# Nanobody variants against an exposed strand of bL21

The site on large ribosomal subunit protein bL21 from Pseudomonas aeruginosa mixes hydrophobic side chains, charged residues and accessible backbone along a strand and the loop after it. A binder must cover the greasy groups while giving the polar ones partners in place of water.

Target sequence: MYAVIVTGGKQHKVTEGEFLKVEKLDVATGEAIDFDRVLLVANGEDVKIGLPVVEGAKVTAEVVSHGRHDKVRIIKFRRRKHHMKRQGHRQWFTEIKITGIQA

Starting nanobody (VHH): EVQLLESGGGEVQPGGSLRLSCAASGFQISTSLVSWYRQAPGKQREWVSIINPAGVTAYAESVKGRFTISRDNAKNTLYLQMSSLRAEDTAVYYCARWTGSGTYNVSDTSNVYWGQGTLVTVKP

Predicted starting complex, target first:
Amino acid sequence: MYAVIVTGGKQHKVTEGEFLKVEKLDVATGEAIDFDRVLLVANGEDVKIGLPVVEGAKVTAEVVSHGRHDKVRIIKFRRRKHHMKRQGHRQWFTEIKITGIQA
Amino acid sequence: EVQLLESGGGEVQPGGSLRLSCAASGFQISTSLVSWYRQAPGKQREWVSIINPAGVTAYAESVKGRFTISRDNAKNTLYLQMSSLRAEDTAVYYCARWTGSGTYNVSDTSNVYWGQGTLVTVKP
């Protein structure tokens, strides 16, 4: 069984028990969160799809952690000083565990 | 006047590929829930694939990984790219538009507008 949700302006295909990183959420680690923008729920051949959302559907999750994505290193010509200085541009994410899909 | 006109069917060898097209008029596929179904001889019509306005897609298990649904909103046309075709894929393929509101269940075809269909034959 899987669903497609929207969070942070991005679509995510999710299954119960899955861990994934999404756009930063303002929810404390260990807290539960609900996603009610569900575009599709599939359970084998039982497929429900919305225009654009499946009304009454909900995906539940638990916040596992918050973090920043790894520093993006731009590959340049080899020189003695080859590090790119990066300040304040790494994006934040929230890691969540999917705890349930309700159709 | 709503019309769905399928094309691209034909005969193909096992393992071959075909691209089906469905030209739509009288509505915009970009804002509609549009799908492919098929009906093999002597069998009930079965769901194949679907795409909604947000671009979310889903596939029947029997075609997953082999078929790809897509659309060209500028041409108001729905496509089904079929590959790795098998004898059991032989069927009349129908383009379909859901006319209801809310949530669509692919197994409930009571509010669906059907095209005329295009025949795909995979030679034994």

All structures are predicted, and each outcome reflects how a model rates the variant's interface, with nothing measured. Numbering is sequential along each chain and follows no antibody scheme.

At the start, binder Tyr104 and Val106 in CDR3 pair backbone to backbone with target Ile49 and Val47. CDR1 and CDR2 cover target Ile49 and Leu51, and CDR2 also reaches Leu39 and Leu40. Each candidate is built on and compared with the parent, the best design so far.

## CDR3 and CDR2 on either side of the strand

T103S underperforms the parent in silico. Binder Thr103 lies against target Lys48 and Val54 and hydrogen-bonds to the backbone of Glu55, whereas serine keeps only the Val54 contact. Both have a hydroxyl, so threonine's methyl group may supply packing and help orient it.

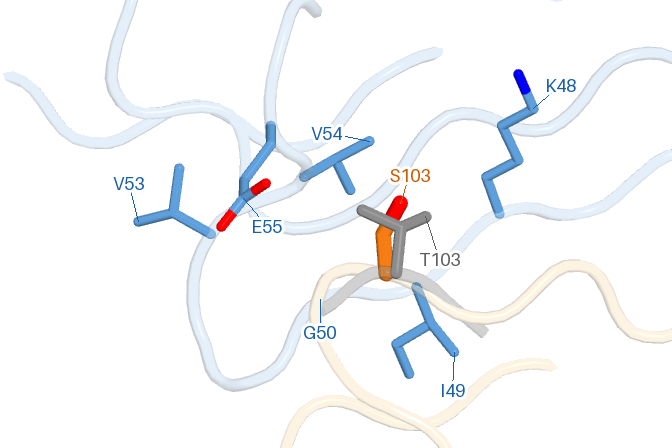
T103S is shown near target Lys48, Val54 and Glu55, with the old side chain gray, the new one orange and target residues blue. The close-ups each come from a single predicted structure, whose polar contacts are dashed; the description keeps to bonds found in a majority of the models.

The candidate V56I/G100Q also underperforms. Binder Val56 touches target Val4, Leu39 and Leu40, and isoleucine trades Val4 for Gln11 and Ile49. Binder position 100 only grazes target Leu51 in either form, while Leu51 loses binder Trp98 and gains a backbone hydrogen bond with binder Gly102. Crowding at 56 is plausible, but the two substitutions cannot be separated.

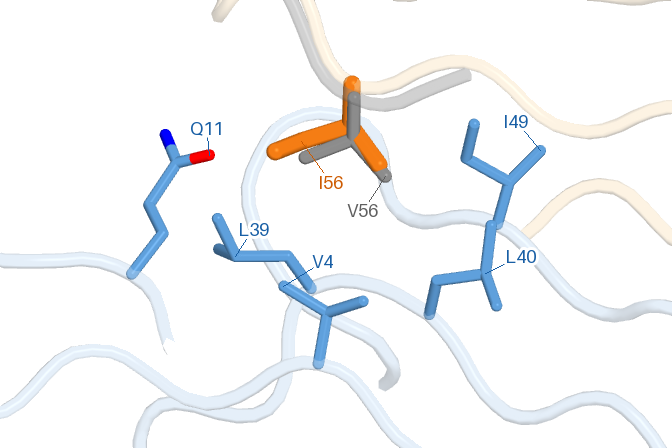
V56I is shown among target Val4, Gln11, Leu39, Leu40 and Ile49.

## The rim around target Leu51

With W98L, the design is about level with the parent, which is retained. Binder Trp98 rests on target Leu51, but leucine finds no lasting partner. CDR3 also loses packing against target Lys48 and Ile49, perhaps offset by a new backbone hydrogen bond between binder Gly102 and target Leu51.

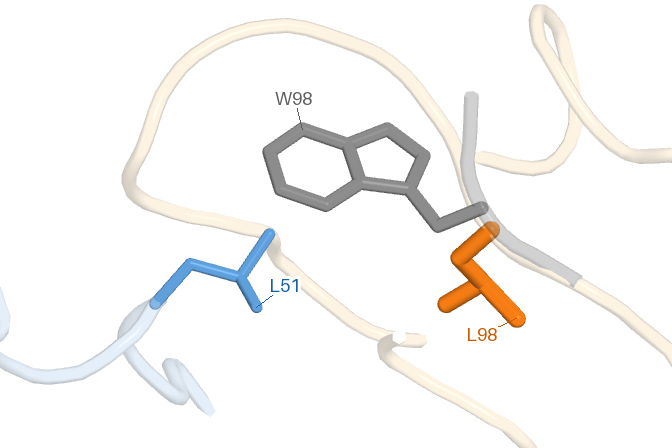
W98L is shown beside target Leu51.

T31L makes no appreciable difference in silico and is not kept. Threonine and leucine alike only brush target Leu51, so the added hydrophobic surface probably has little to cover. Elsewhere, binder Asn105 loses its packing against target Lys48.

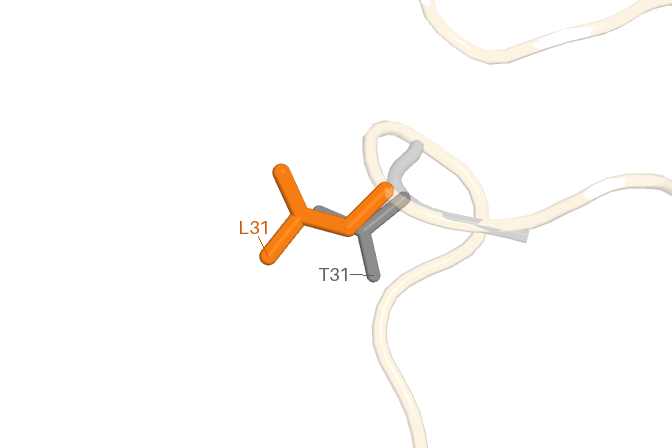
T31L is shown with no target residue near enough to draw.

## The Leu39 patch and the Val54 loop

V56A outperforms the parent in silico and replaces it. Alanine keeps only target Leu39 from valine's contacts, but neighboring binder residues gain: Ala54 now meets Leu39, and Asn52 hydrogen-bonds to the backbone of target Pro52. A smaller side chain seems to let CDR2 as a whole settle more closely.

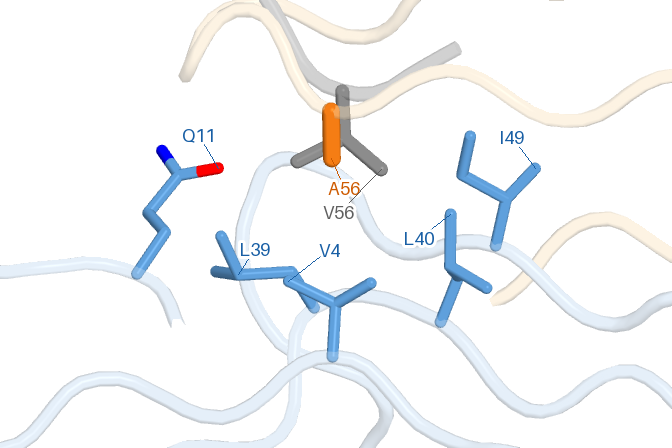
V56A is shown with target Val4, Gln11, Leu39, Leu40 and Ile49.

G100S/T103A underperforms this parent by a wide margin. Binder position 100 remains at the fringe of target Leu51. Binder Ala103 still touches target Val54, but loses Lys48 and has no hydroxyl for the Glu55 backbone. The hydrogen bond from binder Asn105 to target Asp46 also goes, and binder Glu61 approaches the like-charged target Glu45. Given T103S, losing threonine is a likely contributor, though G100S may share the cost.

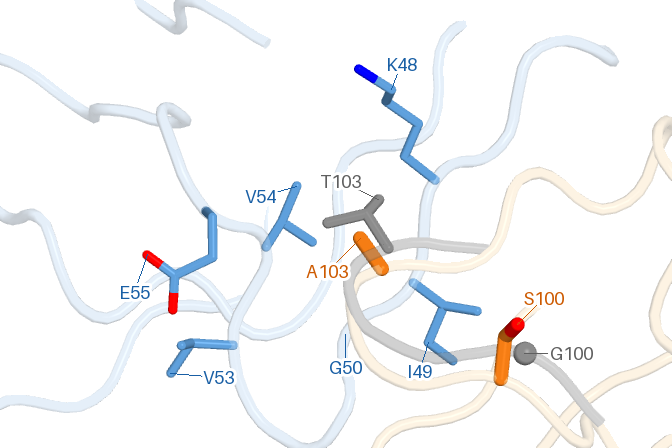
G100S/T103A is shown along target Lys48, Ile49, Val54 and Glu55.

## CDR1 and CDR2 around target Ile49

The pair L33I/Y104V outperforms in silico, and both substitutions carry forward. Binder Ile33 keeps leucine's contacts with target Ile49 and Leu51 and adds Gly50. Binder Val104 preserves tyrosine's backbone pairing and packing with Ile49, while binder Trp98 comes away from Leu51. Both new residues are β-branched and suit strand geometry, which may help, but neither can be credited alone.

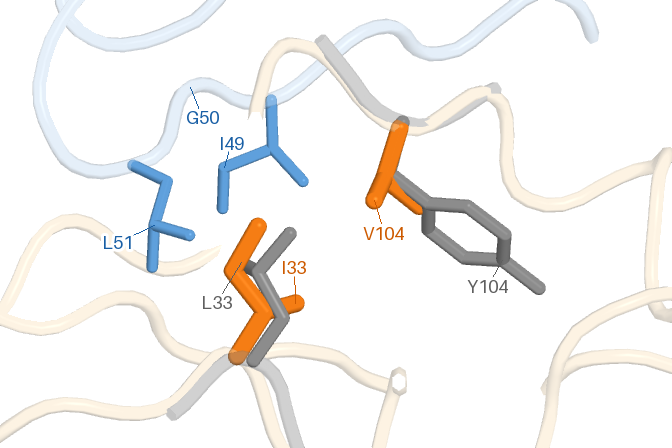
L33I/Y104V is shown against target Ile49, Gly50 and Leu51.

T31V/A56F heavily underperforms the parent. Binder position 31 loses its faint contact with target Leu51. Binder Phe56 extends beyond target Leu39 to Gln11, Leu40 and Ile49, but binder Ile33 and Asn52 both lose Ile49, and Asn52 gives up its bond to target Pro52. The ring appears to displace its neighbors, and a new salt bridge from binder Glu61 to target Lys13 does not rescue the candidate.

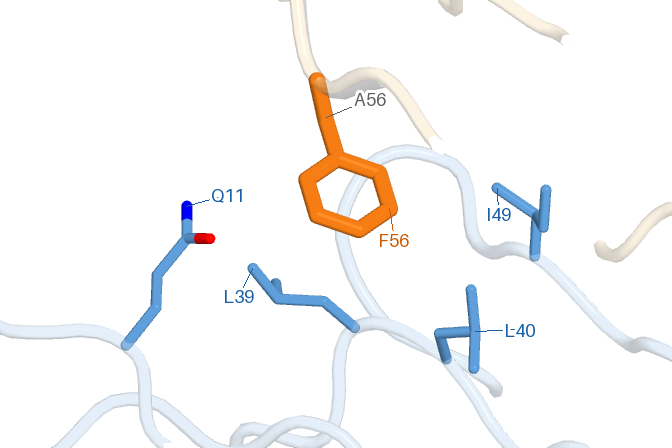
A56F is shown with target Gln11, Leu39, Leu40 and Ile49, the old binder overlaid on the new pose.

A54F/G55H likewise underperforms severely in silico. Binder position 54 keeps its backbone hydrogen bond to target Gln11 but shifts its packing from Leu39 to Pro52. Binder His55, like glycine, hardly reaches Gln11. Binder Asn52 again loses its bond to the Pro52 backbone. Either the added bulk or the loss of a flexible glycine could distort this turn.

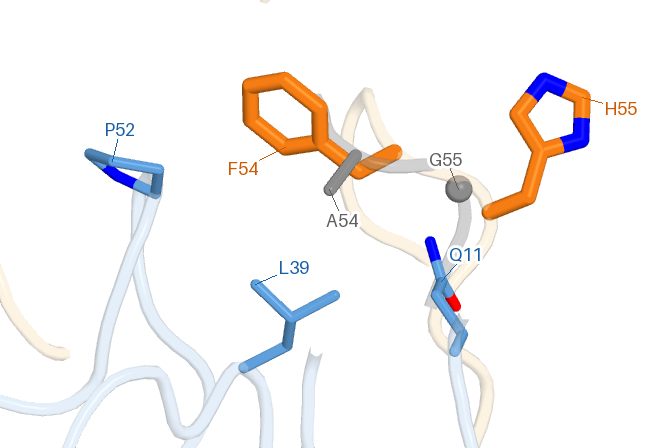
A54F/G55H is shown near target Gln11, Leu39 and Pro52.

On its own, I33F underperforms by a large margin. Binder Ile33 fits against target Ile49, Gly50 and Leu51, but the phenylalanine variant cannot be placed reliably, so its contacts are unknown. The ring may simply be too large for the space.

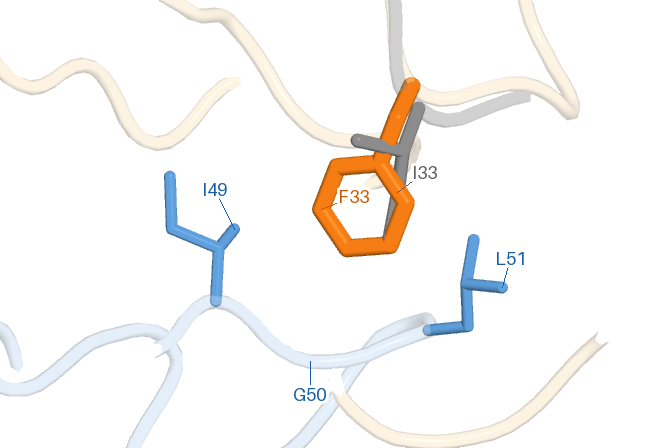
I33F is shown with target Ile49, Gly50 and Leu51.

## CDR3 along target Asp46 to Glu55

G102K/V104M outperforms in silico and becomes the parent. Binder Gly102 only skims target Ile49, Leu51 and Glu55, whereas lysine lies against Glu55 and forms a salt bridge with it. Binder Met104 retains the backbone pairing with target Ile49 but not valine's packing. The charge pair is an appealing explanation, though this candidate does not isolate it.

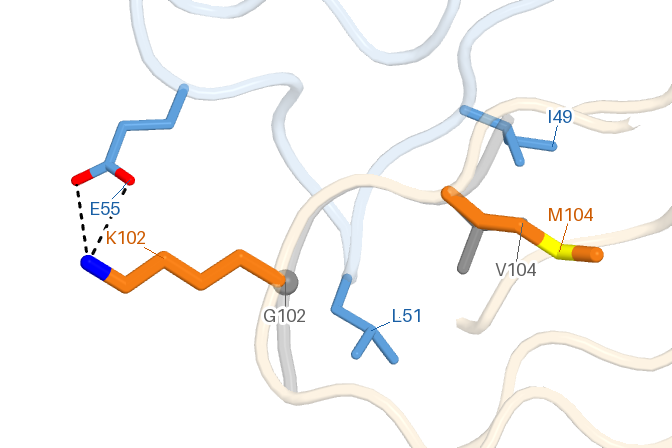
G102K/V104M is shown beside target Ile49, Leu51 and Glu55.

S32F/T103Y roughly ties with the parent and is not adopted. Binder position 32 stays marginal to target Leu51. Binder Tyr103 keeps target Val54 and adds Lys48 but drops the Glu55 backbone bond, and binder Lys102 loses Glu55 as well. The ring's packing may compensate in a way that serine and alanine cannot.

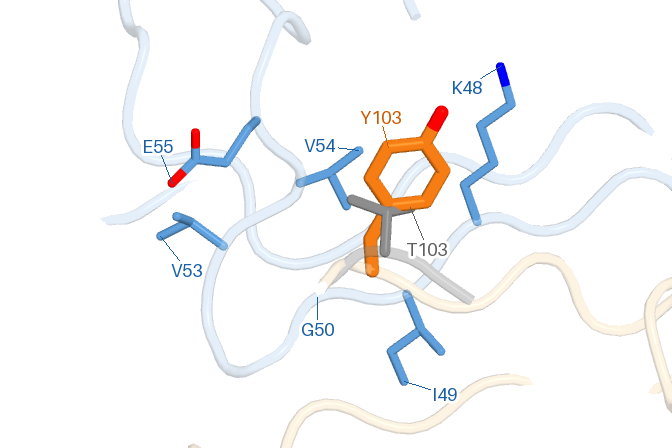
T103Y is shown near target Lys48, Val54 and Glu55.

The single substitution M104L underperforms in silico. Binder Leu104 keeps the backbone pairing with target Ile49 and even adds packing against it, so the contacts do not explain the preference for methionine.

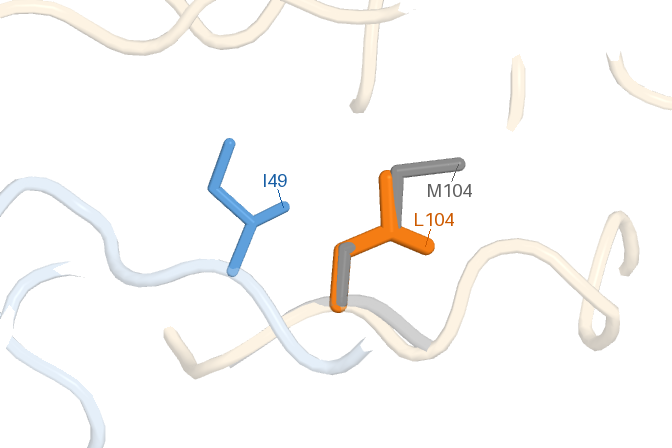
M104L is shown next to target Ile49.

T57I/N105D performs about as well as the parent, which stays in place. Binder position 57 remains peripheral, brushing target Leu40 and now Tyr2. At binder position 105, aspartate exchanges a hydrogen bond to target Asp46 for a salt bridge with Lys48, while sitting close to Asp46's negative charge. The bridge from binder Lys102 to target Glu55 is lost too, so gains and losses may cancel.

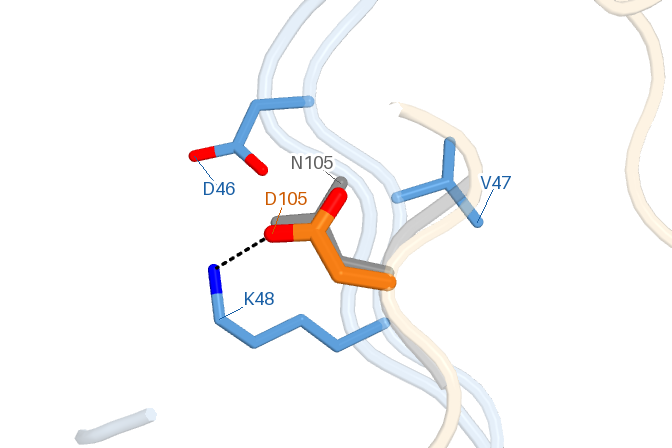
N105D is shown with target Asp46, Val47 and Lys48.

## The interface as a whole

The best design carries L33I/V56A/G102K/Y104M relative to the start. It outperforms the start by a large margin in silico, and its interface is predicted with confidence.

Its sequence: EVQLLESGGGEVQPGGSLRLSCAASGFQISTSIVSWYRQAPGKQREWVSIINPAGATAYAESVKGRFTISRDNAKNTLYLQMSSLRAEDTAVYYCARWTGSKTMNVSDTSNVYWGQGTLVTVKP

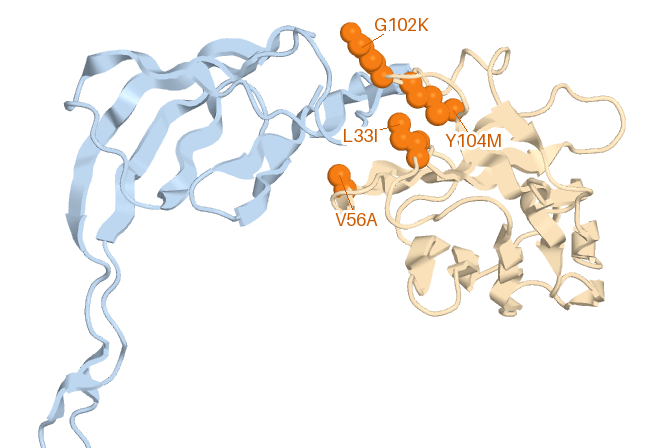
The whole complex is shown with the target pale blue, the binder pale orange and side chains that differ from the start as orange spheres.

The predictions favor a binder whose positions 104 and 106 pair with the backbone of target Ile49 and Val47, with methionine preferred to leucine at 104. Alongside them, binder Thr103 and Asn105 bond to the target's Glu55 backbone and Asp46. Binder Lys102 complements Glu55, although candidates that lose this salt bridge amid other changes hold level.

On the hydrophobic surface, the favored arrangement has binder Ile33 over target Ile49 to Leu51, and a compact Ala54, Gly55 and Ala56 turn that leaves binder Asn52 bonded to the target backbone. Larger side chains at the binder's peripheral positions 31, 32 and 57 show no evident benefit. The predictions argue against phenylalanine at 33, serine at 103 and, on the evidence of paired substitutions, alanine at 103 or added bulk at 54 to 56.